# Reading a nanobody's interface with a whale galectin

The target is a galectin from Balaenoptera acutorostrata: MQLPSLPVRGPGSSNCPSCMNVPYKTSLPDGFEVGTVMLVLGIVPRGADRFYINLLCSDDPGSETVLHFNPRLDESTVVFNTLKCGEWGPEERGLGIPFQRGQKFHLLLVASKRGFKVVIEDSEYHHFLYRLPPERACVVEVGGDVQLELVEIF

The starting binder is a nanobody (VHH): QVQLVESGGGLVQAGGSLRLSCAVSGRTDSIKVVGWFRQAPGKEREFVATILWSLGTTLYADSVKGRFTISRDTAKNMVFLQMNSLKIEDTALYYCAVIPVDSRGSVLNPRGYDYWGQGTQVTVSS

Here is the predicted structure of the unmutated complex.
Amino acid sequence: MQLPSLPVRGPGSSNCPSCMNVPYKTSLPDGFEVGTVMLVLGIVPRGADRFYINLLCSDDPGSETVLHFNPRLDESTVVFNTLKCGEWGPEERGLGIPFQRGQKFHLLLVASKRGFKVVIEDSEYHHFLYRLPPERACVVEVGGDVQLELVEIF
Amino acid sequence: QVQLVESGGGLVQAGGSLRLSCAVSGRTDSIKVVGWFRQAPGKEREFVATILWSLGTTLYADSVKGRFTISRDTAKNMVFLQMNSLKIEDTALYYCAVIPVDSRGSVLNPRGYDYWGQGTQVTVSS
Repeated sequence: MQLPSLPVRGPGSSNCPSCMNVPYKTSLPDGFEVGTVMLVLGIVPRGADRFYINLLCSDDPGSETVLHFNPRLDESTVVFNTLKCGEWGPEERGLGIPFQRGQKFHLLLVASKRGFKVVIEDSEYHHFLYRLPPERACVVEVGGDVQLELVEIF
Repeated sequence: QVQLVESGGGLVQAGGSLRLSCAVSGRTDSIKVVGWFRQAPGKEREFVATILWSLGTTLYADSVKGRFTISRDTAKNMVFLQMNSLKIEDTALYYCAVIPVDSRGSVLNPRGYDYWGQGTQVTVSS
């Protein structure tokens, strides 16, 4: 039996028939430049531990990561980081956890002048200052324990 | 292919309110984003507020957050900007603008918008 190398399945299996495939990937030929907004409408599954949004410099394994946005329900926090030259920088942790298992969320990721602003349910949660230029982020990936209803990039 | 007409500008005292309207016509089935920008004399056009058409999600410039409210009527293809607690520094020519569904615009930058109205003047006096 051949195991699939990269199966794409939504978190919580098949009980979200209109949800997008996870992991979700898309290319940004001009990068996630200042002024870009990503809208994510999703659901945190009841059994969720962690999910992530990565802004990647390439689709290659080991790619530098301009932003690693990592809600951790199992740690009740969100971890922000950058992967640069094969090394993770210092973690930033936001105040509290703006996600709940079994609930929908409405998230905006905004490339502002000095950093990424994360807005959840119309409230700014965290502002992560740029450690790499945002225009280098040419691949967006969303994965882990999350169901995605909508991802739009503006 | 998309036309925009702003209205509702005028002269108002500081602390007062105005409501701007933007009528969008033509290829209205292709609206992705509607934004409001403003340009004061001698300054570059700057972002004020935007509405992402699919879900009605809004974003605001920090300088207007809490004072301005963007809203829409999808049936009439109208967008509104309710401006409260107006300040002298809000004096500017206000434009509405559209990013169509087939464009890779940038929501916060004027260069990301394909279609623009002619503008409506807002003047705030002390």

The site is a stretch of strands carrying the galectin's hydrophobic Val37, Leu39, Leu41, Leu108 and Phe154, bordered by Lys117, Glu152 and a loop containing Asp30, Glu33 and Gly35. Numbering is sequential along each chain and follows no antibody scheme.

All structures and binding changes here are computed predictions, not experimental observations. Each variant is built on, and compared with, the best design so far, called the template.

## 1. L59Y and R111G

The binder's Leu59, in CDR2, rests against target Val37 and Leu108, while Arg111, in CDR3, forms a salt bridge with target Glu33. Does the L59Y, R111G variant lose affinity?

Yes, predicted affinity falls sharply, and no reliable pose emerges. Crowding the hydrophobic patch or removing the charge pair could each be responsible.

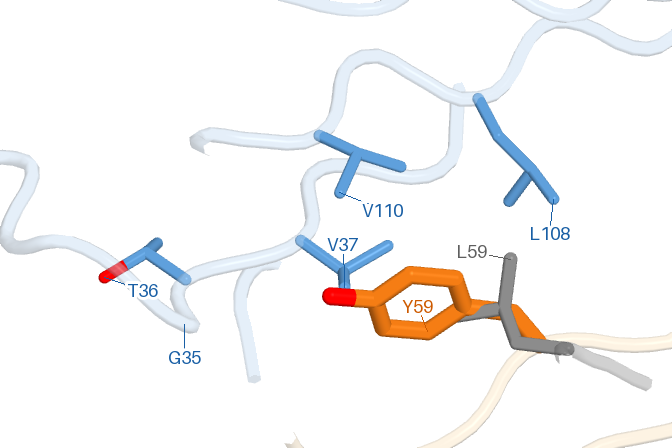
L59Y near target Val37, Leu108 and Val110, with the old side chain gray, the new one orange and target residues blue. Here and below, any dashes link polar atoms that lie close in one sampled model; the text counts only contacts that most of the models share.

## 2. S54F, T57Y and N109H

In CDR2, Ser54 hydrogen-bonds to target Glu152, and Thr57 to target His106. CDR3's Asn109 has no steady partner. How might S54F, T57Y and N109H affect recognition?

Predicted recognition suffers. Tyr57 lies against target Leu39, Leu41 and His106, but Phe54 and His109 find no lasting contact. The new packing may not repay two lost hydrogen bonds.

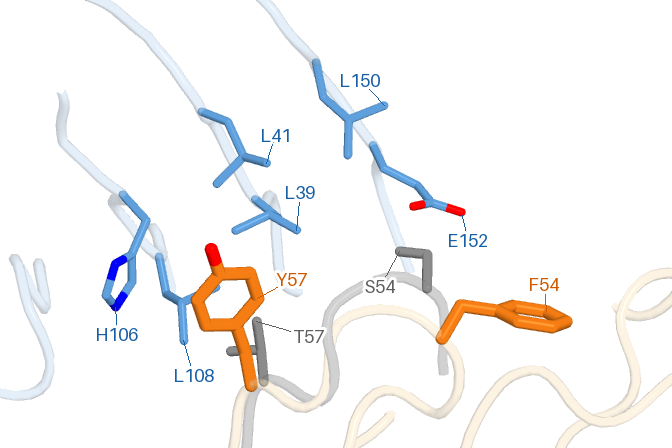
T57Y and S54F near target Leu39, Leu41, His106 and Glu152.

## 3. K32L, L59Y and S106T

Lys32, in CDR1, touches target Phe154, Leu59 covers the hydrophobic patch, and CDR3's Ser106 hydrogen-bonds to the backbone of target Gly35. Are K32L, L59Y and S106T good or bad for binding?

Very bad, the prediction says, and the binder cannot be placed with confidence. Both variants containing Tyr59 fare poorly, though neither isolates it.

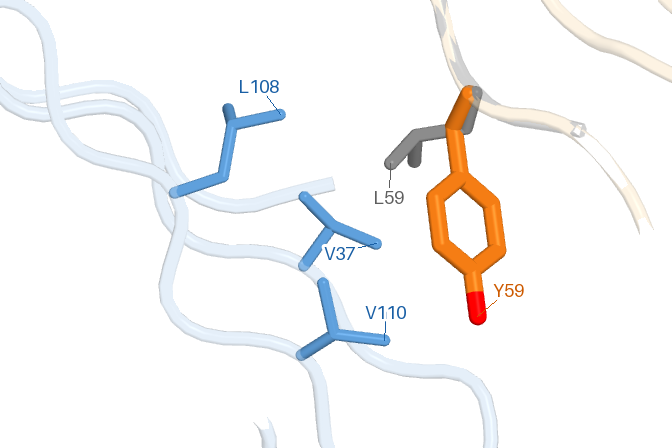
L59Y, laid onto the earlier design's pose, near target Val37, Leu108 and Val110.

## 4. T57Q, R104M and L108Y

The binder's Thr57 bonds to target His106, its Arg104 has no steady contact, and its own Leu108 pairs backbone to backbone with target Gly35. True or false: T57Q, R104M and L108Y would favor binding?

False; they are predicted to disfavor it strongly. Without a dependable pose, the contacts cannot tell us why.

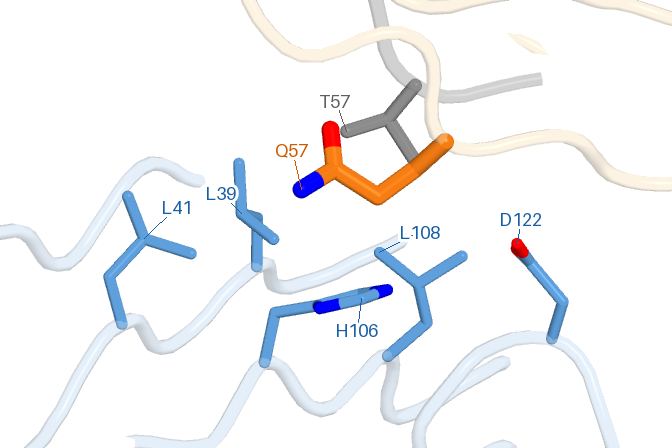
T57Q near target Leu39, Leu41, His106 and Leu108.

## 5. R104F

Now take CDR3's Arg104 alone, still without a steady partner. Gain, loss or no change from R104F?

A predicted loss. Phe104 only grazes target Ile153. Perhaps the binder gives up a useful positive charge near the acidic loop and gets too little contact in return.

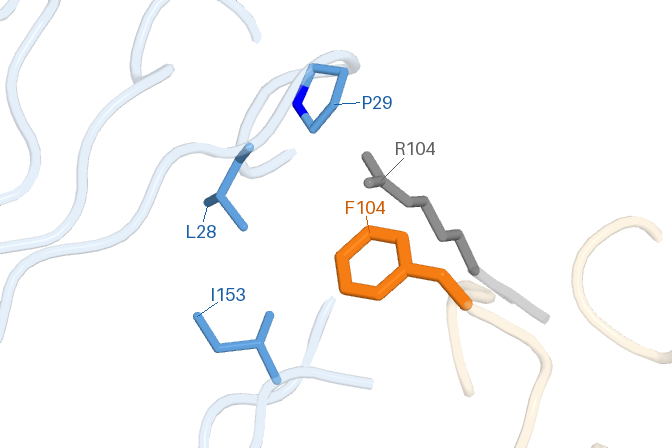
R104F near target Leu28, Pro29 and Ile153.

## 6. V33E, S54R and T57H

CDR1's Val33 sits against target Phe154, while binder Ser54 and Thr57 bond to target Glu152 and His106. Does the V33E, S54R, T57H variant lose affinity?

Yes, the computed loss is large, and the pose is uncertain. A carboxylate beside an aromatic ring could be costly, as could the two bulkier CDR2 residues.

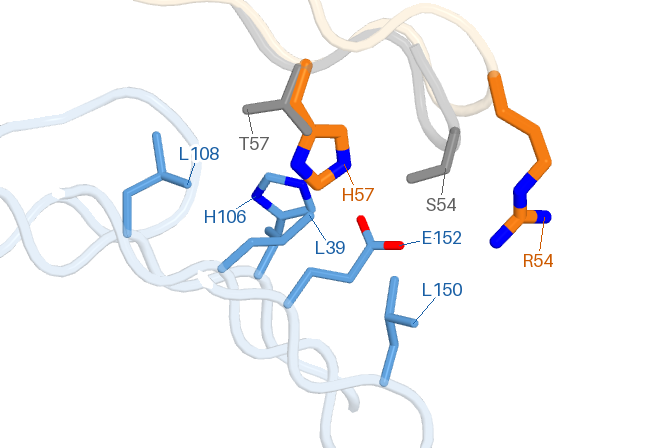
T57H and S54R, laid onto the earlier design's pose, near target His106 and Glu152.

## 7. K32L and S54H

Binder Lys32 and Ser54 meet the target's last strand at Phe154 and Glu152. What would K32L with S54H do to recognition?

Modelled recognition suffers badly, with no trustworthy pose. Losing both a positive charge and a small hydrogen-bond donor near target Glu152 is one possible cause.

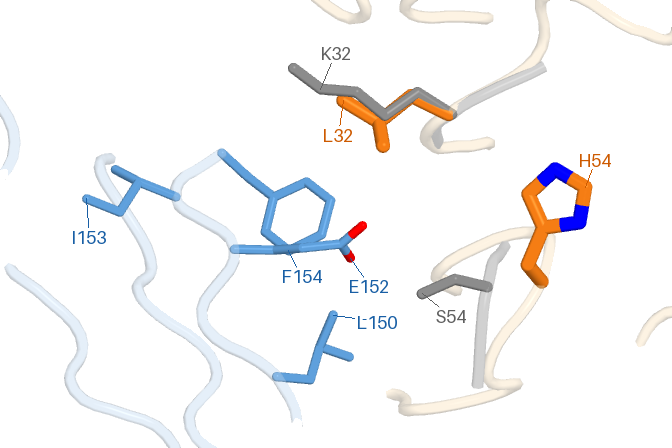
K32L and S54H, laid onto the earlier design's pose, near target Glu152 and Phe154.

## 8. G105P and S106G

In CDR3, Gly105 just brushes target Phe154, and Ser106 bonds to the backbone of target Gly35. Good or bad for binding: G105P with S106G?

Good, by prediction, and this becomes the template. Pro105 nestles against target Ile153 and Phe154, and Gly106 makes a backbone hydrogen bond with that phenylalanine. Binder Lys32 gains a bond to the backbone of target Ile153, and binder Leu108 reaches target Val37. Rigid proline followed by flexible glycine may suit a turn that fits this edge.

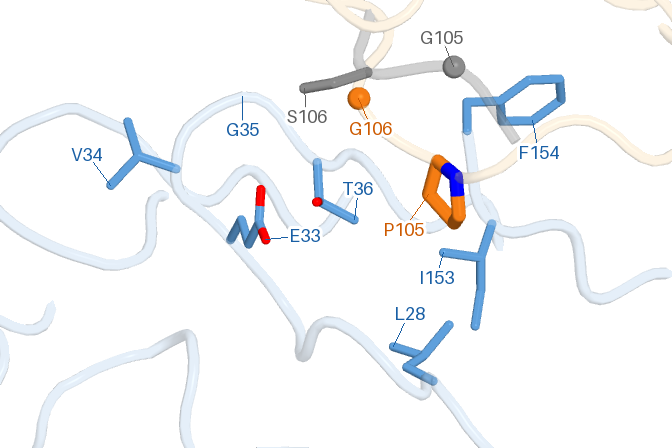
G105P and S106G near target Gly35, Ile153 and Phe154.

## 9. K32V and V107Y

Binder Lys32 now holds target Ile153 and Phe154. CDR3's Val107 touches target Val37 and Phe154 and shares a backbone bond with Gly35. True or false: K32V with V107Y would favor binding?

False; predicted binding is far weaker, and no convincing pose appears. Tyrosine may be too large where the backbones approach closely, and valine cannot replace lysine's hydrogen bond.

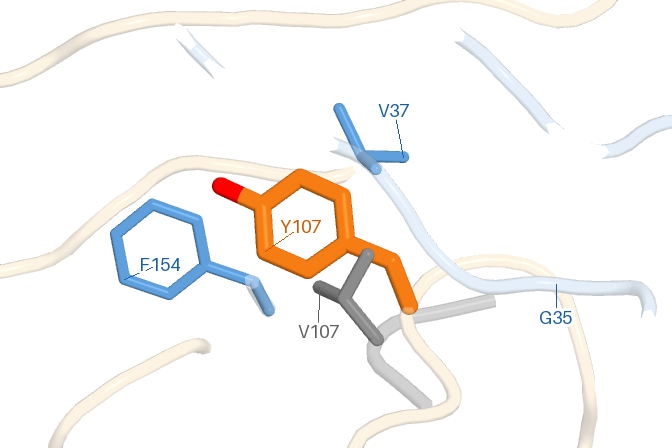
V107Y near target Gly35, Val37 and Phe154.

## 10. K32H

Binder Lys32 still bonds to the backbone of target Ile153 and leans on Phe154. Gain, loss or no change from K32H?

A large predicted loss. His32 bonds to target Glu152 instead, while binder Thr57 lets go of target His106 and binder Gly106 loses its bond to target Phe154. The shorter side chain seems to shift how this template sits.

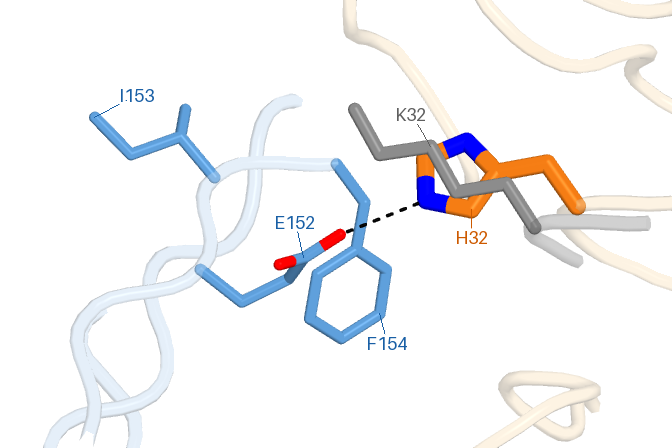
K32H near target Glu152, Ile153 and Phe154.

## 11. G112R

Gly112, in CDR3, makes no lasting contact with the galectin. Does the G112R variant lose affinity?

No, it gains a great deal of predicted affinity and becomes the template. Arg112 forms a salt bridge with target Glu33, and binder Arg104 settles against target Asp30. Binder Thr57 loses target His106, and binder Leu59 loses its packing against target Val37, but matching the acidic loop's charge appears to outweigh both.

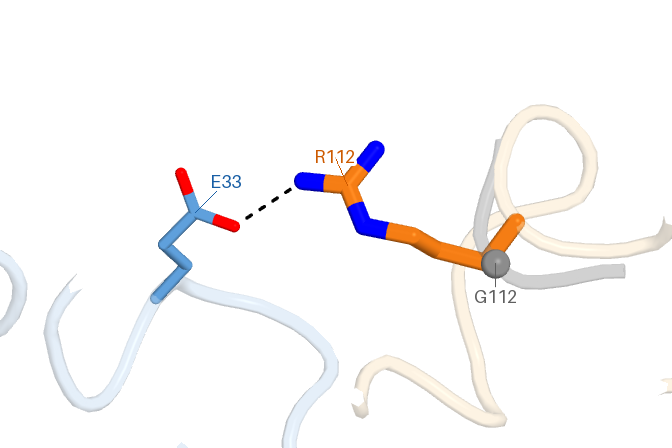
G112R beside target Glu33.

## 12. R104V

In this template, binder Arg104 forms salt bridges with target Asp30 and Glu33. How should we expect R104V to affect recognition?

Recognition is predicted to suffer. Val104 still touches Asp30 but cannot pair with either charge, and binder Lys32 slips off target Phe154. Binder Arg111 regains a bridge to target Glu33, apparently too little compensation.

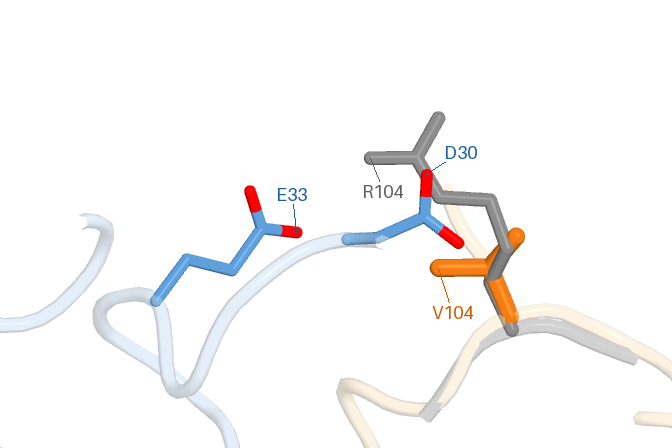
R104V near target Asp30 and Glu33.

## 13. S103W and G106F

CDR3's Ser103 has no steady contact, and Gly106 now only skims target Gly35, Thr36 and Phe154. Are S103W and G106F good or bad for binding?

Very bad, as computed, leaving no reliable pose. Glycine may matter for the loop's shape even when it touches little, although the tryptophan could also be responsible.

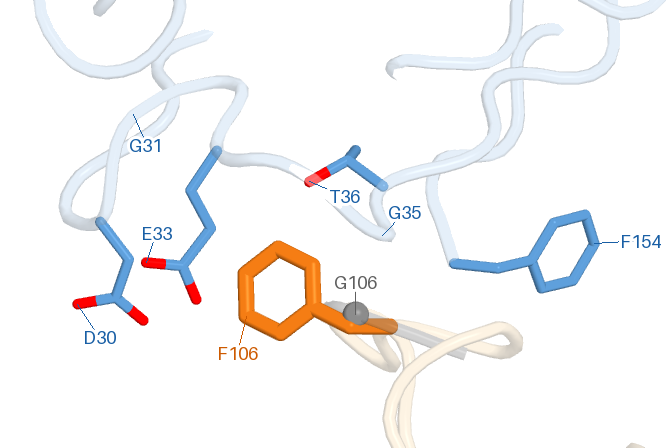
G106F near target Gly35, Thr36 and Phe154.

## 14. P105S

Binder Pro105 lies against target Ile153 and Phe154. True or false: P105S would favor binding?

False; it strongly disfavors modelled binding. Ser105 keeps both contacts and even bonds to the backbone of target Ile153, while binder Lys32 loses its own bond there. That exchange hardly explains so large a drop, which suggests that proline's rigidity matters.

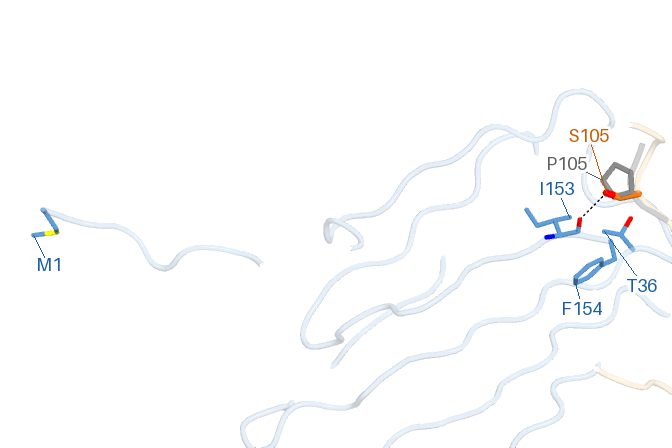
P105S near target Thr36, Ile153 and Phe154.

## 15. L59W, R104H and G106D

Binder Leu59 lightly touches target Val37 and Leu108, binder Arg104 bridges to the acidic loop, and binder Gly106 skims target Gly35. Gain, loss or no change from L59W, R104H and G106D?

A heavy predicted loss, with the pose unresolved. Removing a positive charge and adding a negative one near the acidic loop probably hurts, and tryptophan's bulk may contribute.

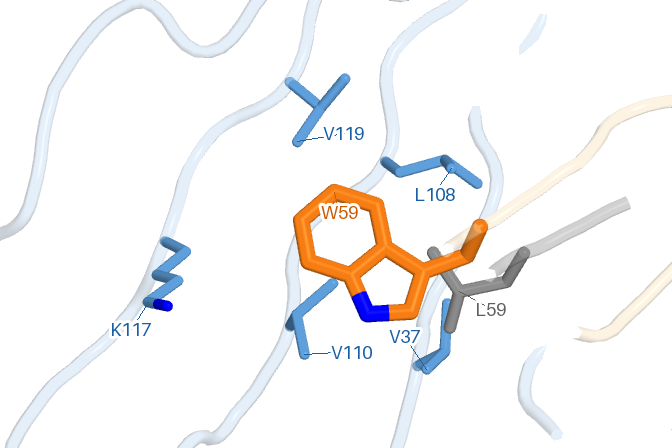
L59W near target Val37, Leu108 and Val110.

## 16. K32H, L55R and V107A

Binder Lys32 engages target Glu152, Ile153 and Phe154. CDR2's Leu55 scarcely reaches target Leu39 and Leu150, and binder Val107 rests on target Val37 and Phe154. Does the K32H, L55R, V107A variant lose affinity?

No, predicted affinity rises, and all three substitutions enter the template. His32 bonds to target Glu152 and touches Phe154. Arg55 lies along target Leu41 and Leu150. Ala107 keeps the backbone bonds to target Gly35 and Phe154 but releases Val37, perhaps making room for binder Leu59, which now packs against target Val37, Leu108 and Phe154.

K32H alone is very costly in an earlier template, so context seems to matter, and no single substitution can claim the gain.

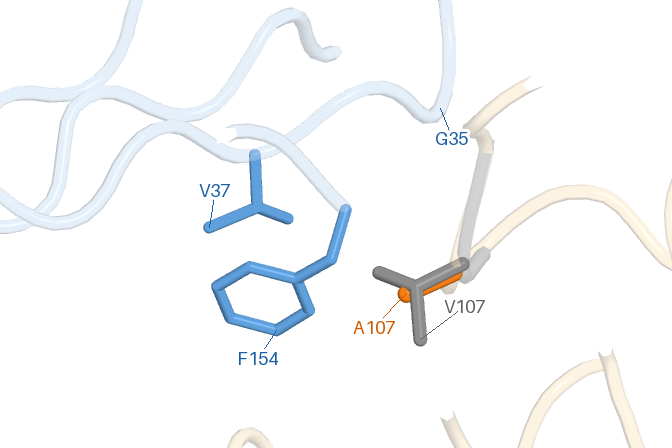
V107A near target Gly35, Val37 and Phe154.

## 17. T58W and R104Y

CDR2's Thr58 grazes target Leu108, and binder Arg104 pairs with target Asp30 and Glu33. What happens to recognition with T58W and R104Y?

Predicted recognition looks essentially the same, so the template stays. Trp58 meets target Asp122. Tyr104 contacts target Leu28 and Asp30 and bonds to the backbone of Asp30 and Gly31, while binder Arg112 adds a bridge to Asp30. Together these may offset the lost charge pairs.

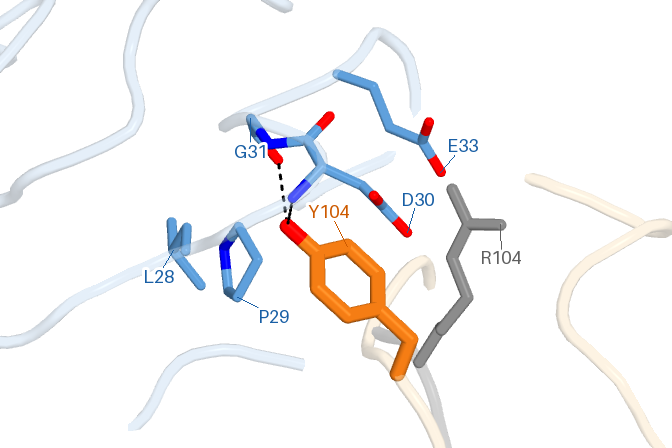
R104Y near target Leu28, Asp30, Gly31 and Glu33.

## 18. L108F

The binder's Leu108 touches target Gly35 and shares a backbone hydrogen bond with it. Good or bad for binding: L108F?

Bad, according to the prediction. Phe108 keeps those contacts and adds target Val37 and Val110, while binder Asn109 and Arg112 gain links to target Glu33 and Asp30, respectively. The contacts do not explain the loss, though the larger ring might strain the fit.

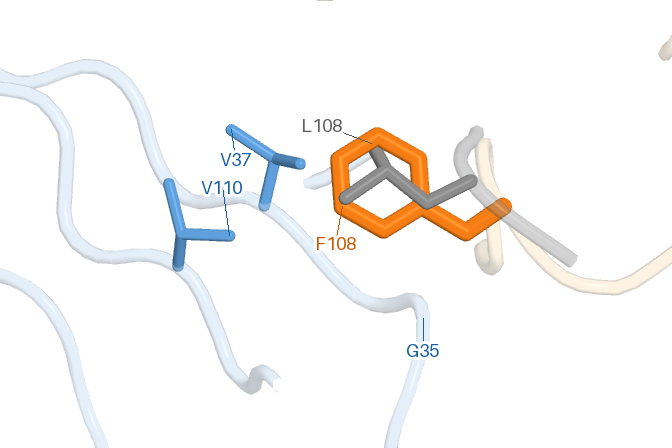
L108F near target Gly35, Val37 and Val110.

## What does this galectin want from a binder?

The best design is variant 16, which carries K32H, L55R, G105P, S106G, V107A and G112R. Its interface is confidently modelled, and it is predicted to bind far better than the starting nanobody.

Its sequence is: QVQLVESGGGLVQAGGSLRLSCAVSGRTDSIHVVGWFRQAPGKEREFVATILWSRGTTLYADSVKGRFTISRDTAKNMVFLQMNSLKIEDTALYYCAVIPVDSRPGALNPRRYDYWGQGTQVTVSS

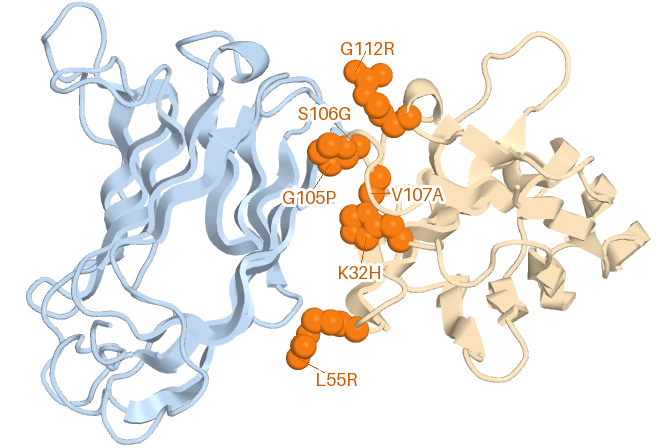
The whole final complex, with the target pale blue, the binder pale orange and the side chains that differ from the start as orange spheres.

The predictions favor surrounding target Phe154, here with binder His32, Val33, Leu52, Leu59, Pro105 and Ala107. In CDR3 they favor proline and glycine at 105 and 106, a small residue at 107 and leucine at 108, with the last two bonding through their backbones to target Gly35.

They also favor positive charge facing target Asp30 and Glu33, supplied by binder Arg104 and Arg112, although Tyr104 is tolerated alongside Trp58. Elsewhere, binder Leu59 and the long side chain of Arg55 cover the hydrophobic strands, and framework Asp62 pairs with target Lys117.

The predictions argue against serine at binder position 105, valine or phenylalanine at 104, and phenylalanine at 108. Variants with large aromatics at 59, 106 or 107 also fare badly, though always in the company of other substitutions. At this site, added bulk and extra contacts do not by themselves improve predicted binding.